The surface that the binder covers on this DUF2750 domain-containing protein, from Geodermatophilus sp. TF02-6, is built largely from acidic loops, with adjoining strands and helices contributing a hydrophobic patch. The binder is an antibody Fv whose heavy and light chains are each numbered sequentially. All structures and binding outcomes described here are predictions, with no experimental measurement behind them.

Target sequence: MHQGPQRRSPVPQERLWRQVAAQRGLWGWGDADGVVPWSDDEGREAVPLWTSPEPAEAESRAGAEPGEAPVFLDLDTLLDAVGDWLAAGVTLATLRSEDGRRLPVPLGPS

Starting design: VH: EVQLVESGGGLVQPGGSLRLSCAASGFTVTVHPMHWVRQAPGKGLEWVGAIYLFKRRTNYADSVKGRFTISADTSKNTAYLQMNSLRAEDTAVYYCARQYRNPSRIFMDYWGQGTLVTVSS VL: DIQMTQSPSSLSASVGDRVTITCRASQVISSYLAWYQQKPGKAPKLLIYAASSLQSGVPSRFSGSGSGTDFTLTISSLQPEDFATYYCQQNYDYPYTFGQGTKVEIK

Predicted complex (target, then binder):
Amino acid sequence: MHQGPQRRSPVPQERLWRQVAAQRGLWGWGDADGVVPWSDDEGREAVPLWTSPEPAEAESRAGAEPGEAPVFLDLDTLLDAVGDWLAAGVTLATLRSEDGRRLPVPLGPS
Amino acid sequence: EVQLVESGGGLVQPGGSLRLSCAASGFTVTVHPMHWVRQAPGKGLEWVGAIYLFKRRTNYADSVKGRFTISADTSKNTAYLQMNSLRAEDTAVYYCARQYRNPSRIFMDYWGQGTLVTVSS
Amino acid sequence: DIQMTQSPSSLSASVGDRVTITCRASQVISSYLAWYQQKPGKAPKLLIYAASSLQSGVPSRFSGSGSGTDFTLTISSLQPEDFATYYCQQNYDYPYTFGQGTKVEIK
Repeated sequence: MHQGPQRRSPVPQERLWRQVAAQRGLWGWGDADGVVPWSDDEGREAVPLWTSPEPAEAESRAGAEPGEAPVFLDLDTLLDAVGDWLAAGVTLATLRSEDGRRLPVPLGPS
Repeated sequence: EVQLVESGGGLVQPGGSLRLSCAASGFTVTVHPMHWVRQAPGKGLEWVGAIYLFKRRTNYADSVKGRFTISADTSKNTAYLQMNSLRAEDTAVYYCARQYRNPSRIFMDYWGQGTLVTVSS
Repeated sequence: DIQMTQSPSSLSASVGDRVTITCRASQVISSYLAWYQQKPGKAPKLLIYAASSLQSGVPSRFSGSGSGTDFTLTISSLQPEDFATYYCQQNYDYPYTFGQGTKVEIK
């Protein structure tokens, strides 16, 4: 499904993707069973992803289930996880850059 | 809008079984842990258990462990409480509640109106 | 299991009174505590989450405080619709236990 133009404040997407490529993965929040989605105040369900574990910890600890922590997903694991998220009905991720911006990323085809 | 509707309560004999349903709308049961909480007549609230379907994880109070099973069906957006080997002390109104899932907070923000289970000869 | 102890078990108060209910956890739970209001025949309603944060749509006369093991729910000026039973619940670790409740009655 197409979405209209995104009007979010720019994150230099090239800089973000260069960092993702350099580290070959992203951080999520979860445990050994995997990373978990969040719900925002508008009811949108999305998996939060970060480029480093420190902001993941800072943003997530207050809402943590027992045993949750930052979890690194290498690119192969991340691609497999996207399939699982889609099957569970979660079609969005939110990439969080080092400058604090949020980038919504649709996970399905289009 | 978020809505939870319990069903399946009724009168059952000791040792019997009953399955409760919690039909959810306005959110996905996969993303939010779903809880069961009961209240015996004239008594306080007692946490029964929870399912976090996204992580394939369930948790139970000791008083029901081995007798009750919580499950969920994403295609129907419904959580279930299967109650076996029922005892008189299981008589209660059973509520389902969703757990809010957000980086800043974790709490049960929406509750159903409950369904009564009476275990009596 | 984390035990939650509420005090008092019941109280009588008049409209306009300041009401204070306390909740103590058997171990440190940081701020993973919620307060619920329940009226007879109704489901519980969330009032306060994260020990001190007011849920949307809840009147500002309700407030919560505390962290660690000792928590307080305060109603600054009791209204007729506030006569109910109040429960605390910890959500720090499973099982997510409730306090035994505090019934607030009209004097």

In the starting model, heavy CDR-H2 sets Phe54 against the target's hydrophobic patch and directs Lys55 and Arg57 toward acidic side chains. CDR-H3 runs along the target strand around Ser39, while light-chain tyrosines meet the target segment from Arg61 to Pro66. Each round tests one or two substitutions against the parent, meaning the best design so far.

The first round combines heavy Arg105 to Ile in CDR-H3 with light Tyr94 to Gly in CDR-L3, and the variant is predicted to engage the target far less strongly than the parent. Heavy Arg105 forms a salt bridge with target Asp41, and light Tyr94 hydrogen-bonds to target Glu65 and lies against Pro66. Neither replacement can offer these interactions. The variant has no reliable bound structure, and the two effects cannot be separated.

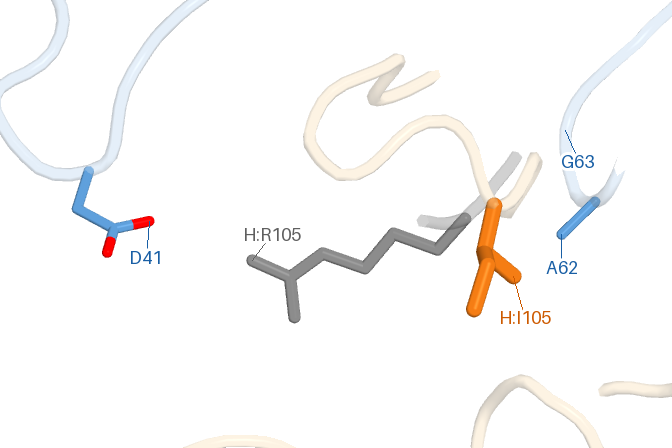
Heavy Arg105 to Ile near target Asp41, Ala62 and Gly63, with the old side chain in gray, the new one in orange and target residues in blue. In every panel, a dashed line is a polar contact in that particular model; the text counts only contacts that most of the models share.

Were the binder to take on heavy Arg101 to Tyr in CDR-H3, the expected result would be a large loss of binding. The arginine pairs its backbone with target Ser39, hydrogen-bonds to the backbone of Gly63 and forms a salt bridge with Glu68. Tyrosine lacks its charge and flexible reach, which may be why no dependable complex emerges.

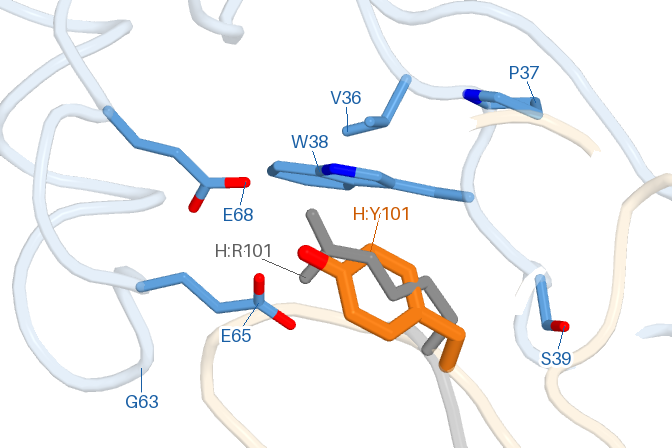
Heavy Arg101 to Tyr among target Trp38, Ser39, Gly63 and Glu68.

With light Gln55 to His, in CDR-L2, predicted binding surpasses that of the parent. Neither residue makes a persistent contact with the target, so the contacts do not explain the gain. Light His55 is carried forward.

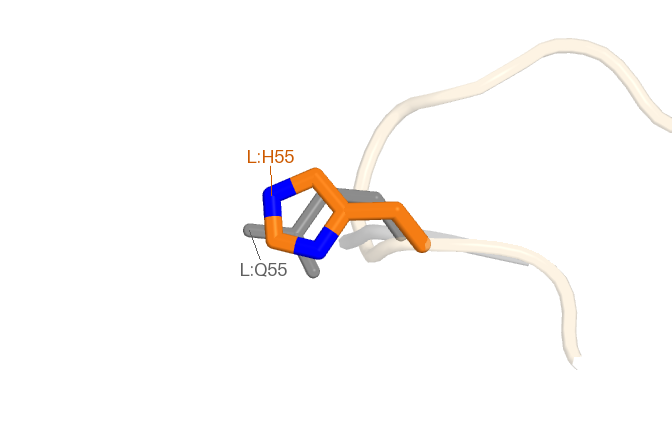
Light Gln55 to His, with no target residue near enough to be drawn.

Heavy Thr28 to Pro in CDR-H1, together with heavy Tyr100 to Thr in CDR-H3, seems to help predicted binding. In this parent, heavy Thr28 only grazes target Glu45, whereas the proline rests against it. Heavy Tyr100 lies on target Ser39 and hydrogen-bonds to Asp41 and the backbone of Asp40, contacts that threonine gives up, and heavy Thr30 loses its packing on target Ala88. Proline may stiffen its loop, but neither substitution can be credited alone. Both pass into the new parent.

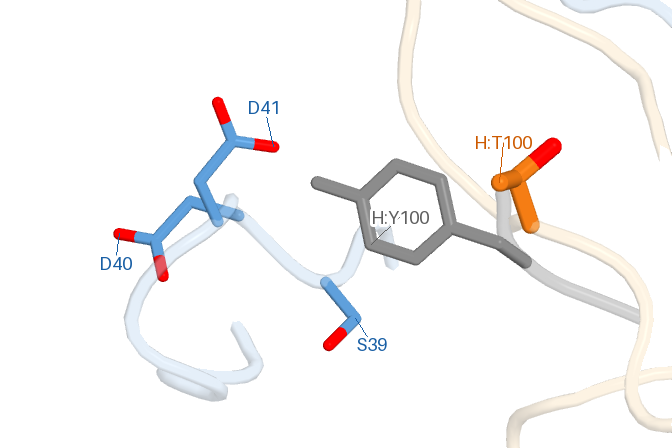
Heavy Tyr100 to Thr beside target Ser39, Asp40 and Asp41.

A variant carrying heavy Lys55 to Arg in CDR-H2 and heavy Arg101 to Lys is modelled as engaging the target much less strongly than the parent. Heavy Arg55 keeps the salt bridge to target Asp31 and reaches Asp33 and the Gly34 backbone, but gives up Glu68. Heavy Lys101 retains target Ser39 and Glu68 while losing the hydrogen bond to Gly63. Conserving charge evidently does not conserve the geometry of these contacts.

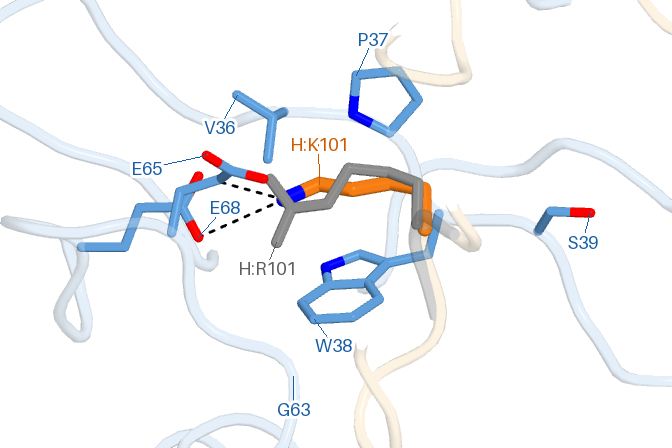
Heavy Arg101 to Lys with target Val36, Trp38, Ser39, Gly63 and Glu68.

Adopting heavy Tyr52 to Phe in CDR-H2 and light Tyr92 to His in CDR-L3 would bring a large predicted loss of binding. Heavy Tyr52 rests on target Val36, and light Tyr92 only brushes target Pro66. The variant cannot be placed with confidence, and these modest contacts do not reveal why.

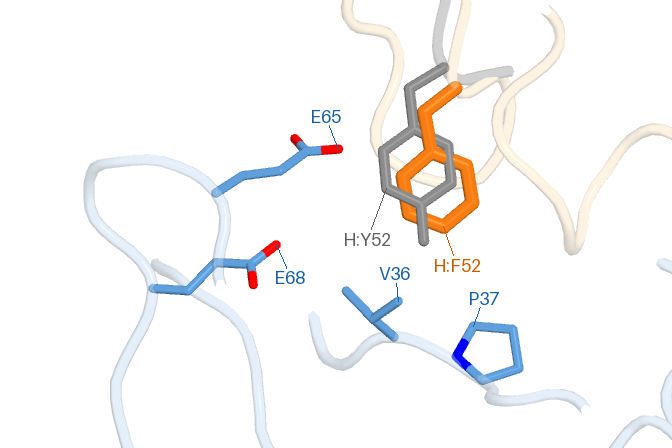
Heavy Tyr52 to Phe near target Val36, Pro37, Glu65 and Glu68.

For heavy Thr30 to Met in CDR-H1 with light Tyr32 to Phe in CDR-L1, computed binding trails far behind that of the parent. Methionine turns a glancing contact with target Ala88 into real packing. Phenylalanine, however, lacks the hydroxyl that bonds to the backbone of target Arg61 and merely skims that region. Heavy Lys55 also trades its salt bridge with target Glu68 for a hydrogen bond to the Gly34 backbone. The polar losses may outweigh the added packing, although neither substitution is isolated.

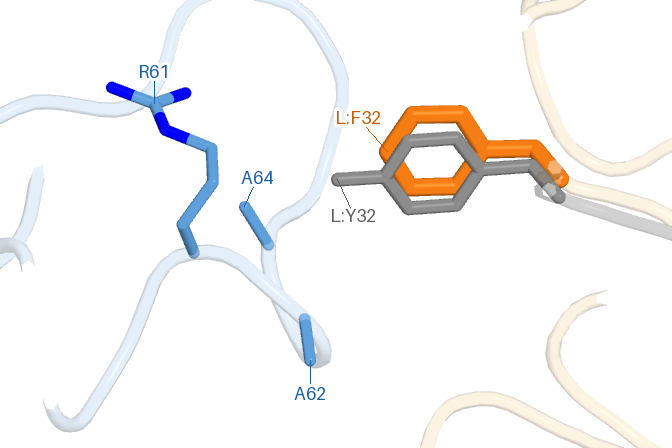
Light Tyr32 to Phe beside target Arg61, Ala62 and Ala64.

On its own, heavy Arg101 to Lys seems to hurt predicted binding badly. Lysine again keeps target Trp38, Ser39 and Glu68 and adds Val36, but misses the Gly63 backbone. Heavy Asn102 gains a hydrogen bond to target Asp41, while light Tyr94 loses its packing on target Glu65 and light Tyr96 its hydrogen bond there. Arginine's branched guanidinium group probably bridges Gly63 and Glu68 in a way that a single amine cannot. This substitution alone could account for the earlier paired result, which leaves the effect of heavy Arg55 unresolved.

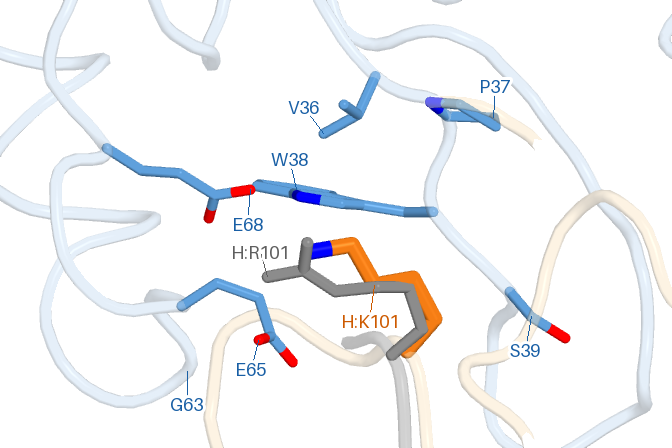
Heavy Arg101 to Lys as a single substitution, with target Trp38, Ser39, Gly63 and Glu68.

The heavy Pro103 to Asp variant, altered in CDR-H3, is expected to engage the target far more weakly than the parent. Proline sits against target Trp38 and makes a backbone hydrogen bond with Gly63. Aspartate instead forms salt bridges with target Arg96 and Arg102, but brings its charge close to target Asp41 and Glu59. Heavy Arg101 loses its bond to target Gly63, heavy Gln99 its bond to Glu65, and the CDR-H1 contacts rearrange. Repulsion and the loss of proline's rigidity plausibly outweigh the new ion pairs.

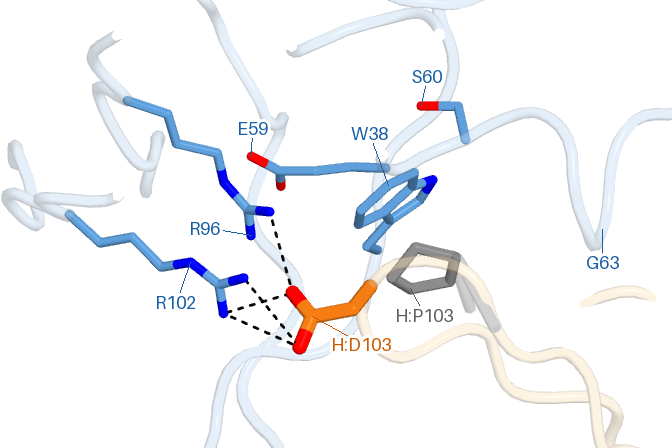
Heavy Pro103 to Asp among target Trp38, Glu59, Gly63, Arg96 and Arg102.

Were light Asp93 to Glu introduced in CDR-L3, predicted binding would fall sharply. The aspartate makes only marginal contact with target Pro66, and the longer glutamate leaves no trustworthy bound model. So slight a contact does not account for the result.

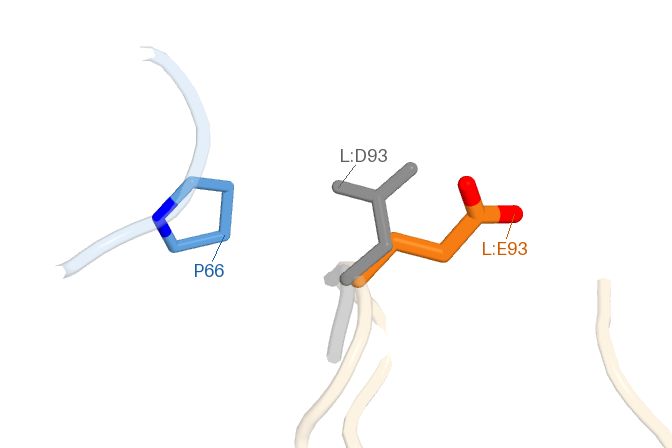
Light Asp93 to Glu near target Pro66, with the variant laid onto the parent's pose.

With heavy Asn102 to Trp in CDR-H3, modelled binding falls well short of the parent's. Asparagine lightly touches target Trp38, Ser39, Asp41 and Gly63, whereas tryptophan settles onto Ser39 and Asp40. Heavy His32 gains a hydrogen bond to target Glu45, but heavy Arg101 loses target Trp38 and Gly63, and heavy Gln99 loses Glu65. The bulky ring appears to buy its packing by displacing its neighbors.

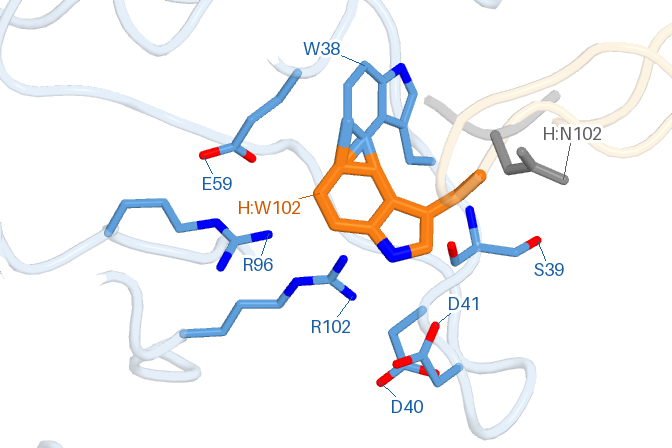
Heavy Asn102 to Trp near target Trp38, Ser39, Asp40 and Asp41.

Pairing heavy Arg57 to Phe in CDR-H2 with heavy Ile106 to Tyr in CDR-H3 seems to harm predicted binding severely. Phenylalanine cannot replace the arginine's salt bridges to target Asp31 and Asp33, and tyrosine adds bulk where isoleucine just skirts the target loop from Ala62 to Glu65. Either could explain the absence of a well-defined complex.

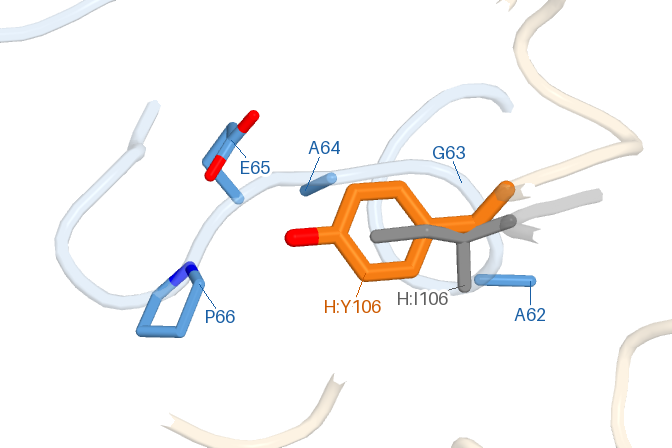
Heavy Ile106 to Tyr alongside the target loop from Ala62 to Pro66.

The variant with heavy Phe107 to Arg, near the end of CDR-H3, is predicted to engage the target much less strongly than the parent. The phenylalanine has no lasting target contact, yet the variant lacks a credible binding mode. The cause may be indirect, such as disturbed packing within the antibody.

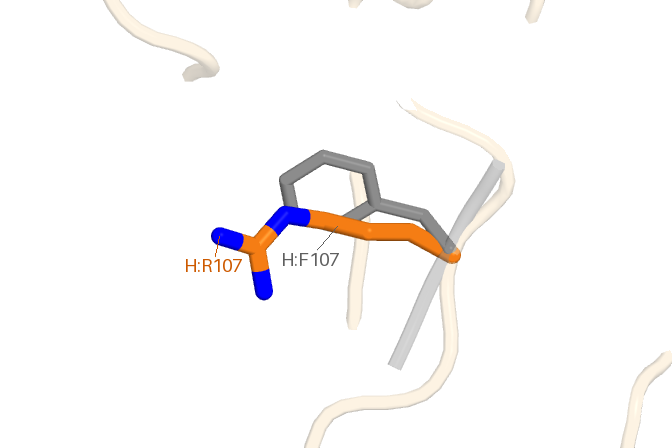
Heavy Phe107 to Arg, laid onto the parent's pose, with no target residue close enough to show.

Were the binder to take on heavy Arg57 to Lys, essentially no change in binding would be expected. Lysine preserves the salt bridges to target Asp31 and Asp33, suggesting that positive charge matters more here than the shape of the group carrying it. With no clear gain, the parent keeps its arginine.

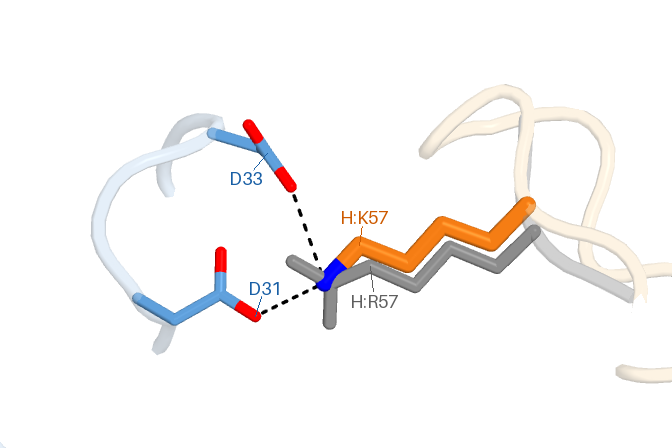
Heavy Arg57 to Lys facing target Asp31 and Asp33.

For heavy Val31 to Ser in CDR-H1 with heavy Ser104 to Arg in CDR-H3, predicted binding lags far behind that of the parent. Valine lies against target Pro37 and Glu45, and serine offers less nonpolar surface. Heavy Ser104 sits at the edge of target Ala62 and Gly63, where arginine may not fit. No convincing complex is obtained, and either substitution could be responsible.

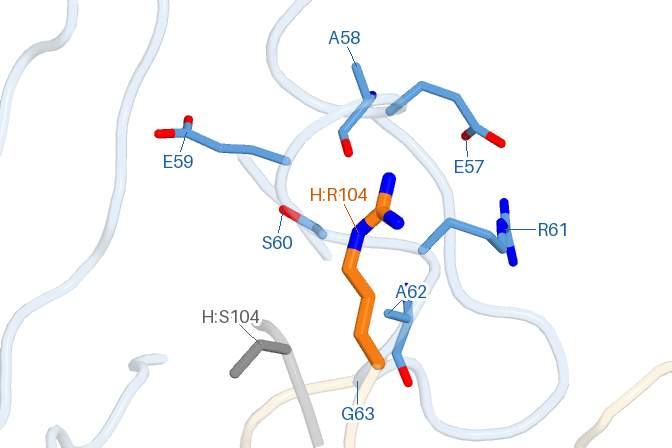
Heavy Ser104 to Arg, laid onto the parent's pose, beside the target segment from Glu57 to Gly63.

The combination of heavy Pro28 to Asn and heavy Arg101 to Met seems to hurt predicted binding greatly. Asparagine adds hydrogen bonds to target Glu45 and the Ala88 backbone, and heavy Thr30 regains its packing on Ala88. Methionine keeps target Trp38 and the Ser39 backbone pairing but loses both Gly63 and Glu68, while light Tyr96 slips off target Pro66. The other replacements of heavy Arg101 make methionine the likelier cause, though this round does not isolate it.

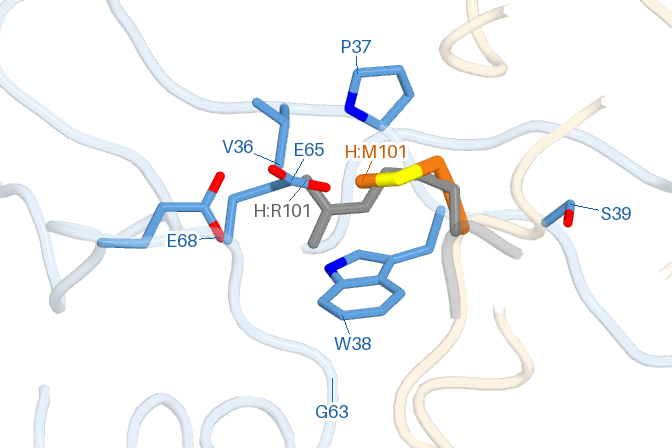
Heavy Arg101 to Met among target Trp38, Ser39, Gly63 and Glu68.

The heavy Phe54 to Leu variant, altered in CDR-H2, is computed to engage the target far less strongly than the parent. Phenylalanine covers the patch formed by target Val36, Pro37, Trp85 and Ala88. Leucine is also hydrophobic but gives no reliable bound structure, suggesting that the patch needs a broad, flat, nonpolar ring.

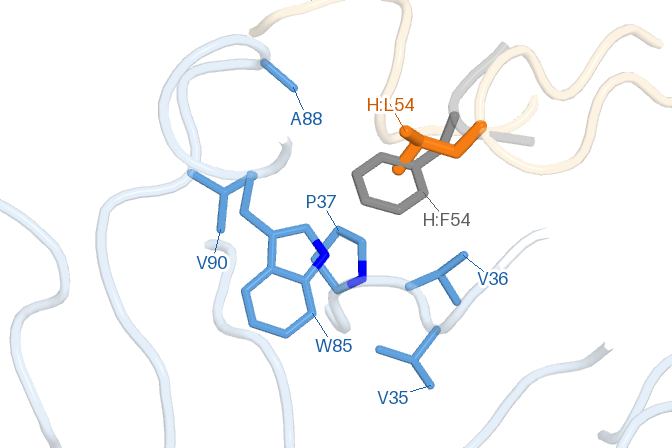
Heavy Phe54 to Leu against target Val36, Pro37, Trp85 and Ala88.

Taking on heavy Phe54 to His together with light Tyr94 to Leu would produce a large predicted loss of binding. Histidine offers the same patch a smaller, more polar ring, and leucine cannot make the tyrosine's hydrogen bond to target Glu65. The complex is again poorly defined, and both substitutions may contribute.

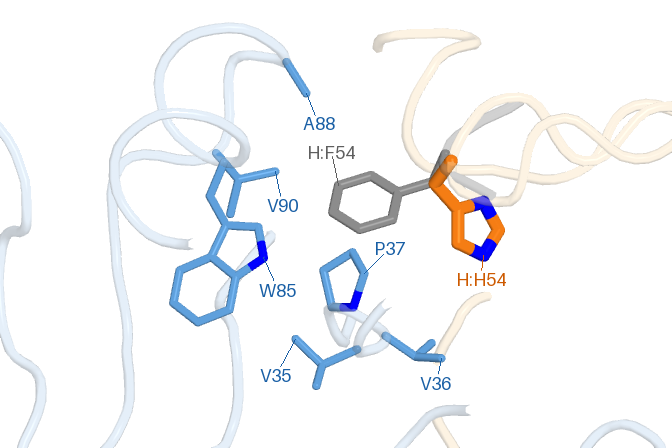
Heavy Phe54 to His against target Val36, Pro37, Trp85 and Ala88.

The best design overall carries light Gln55 to His, heavy Thr28 to Pro and heavy Tyr100 to Thr. Its interface is modelled with confidence, and its predicted binding far exceeds that of the starting design.

Final design: VH: EVQLVESGGGLVQPGGSLRLSCAASGFPVTVHPMHWVRQAPGKGLEWVGAIYLFKRRTNYADSVKGRFTISADTSKNTAYLQMNSLRAEDTAVYYCARQTRNPSRIFMDYWGQGTLVTVSS VL: DIQMTQSPSSLSASVGDRVTITCRASQVISSYLAWYQQKPGKAPKLLIYAASSLHSGVPSRFSGSGSGTDFTLTISSLQPEDFATYYCQQNYDYPYTFGQGTKVEIK

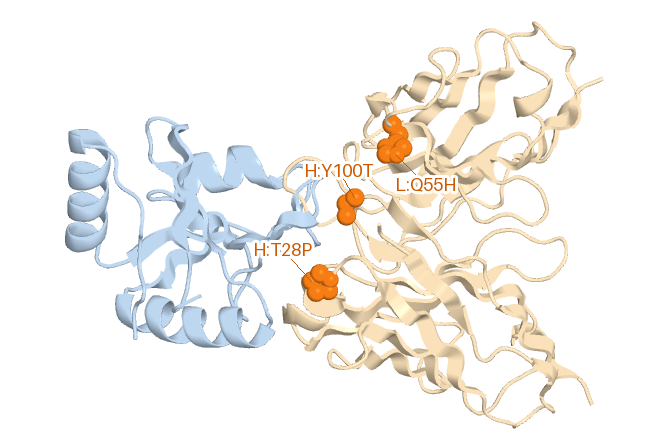
The whole final complex, with the target in pale blue, the binder in pale orange and the side chains that differ from the start as orange spheres.

Against this target, the predictions favor positive charge precisely placed on an acidic surface, beside a well-covered hydrophobic patch. Heavy position 101 appears to need arginine, which links target Trp38, Ser39, Gly63 and Glu68. Heavy 57 accepts arginine or lysine opposite target Asp31 and Asp33. Phenylalanine is preferred at heavy 54, over target Val36, Pro37, Trp85 and Ala88, and proline at heavy 103, against target Trp38. Heavy Val31, Tyr52, Lys55 and Arg105 and the hydrogen-bonding light Tyr32 and Tyr94 also support the interface, although they are changed only in pairs. Heavy Gln99 and light Tyr96, both untested, add hydrogen bonds to target Glu65.

The predictions argue against negative charge at heavy 103, a bulky ring at heavy 102, and any added contact that costs heavy Arg101 its hold on the target's Gly63 backbone. They also favor retaining light Asp93 and heavy Phe107, despite their scant contact with the target. The improvements come instead from light His55, away from the interface, and from heavy Pro28 and Thr100 together, which leave the central contacts intact.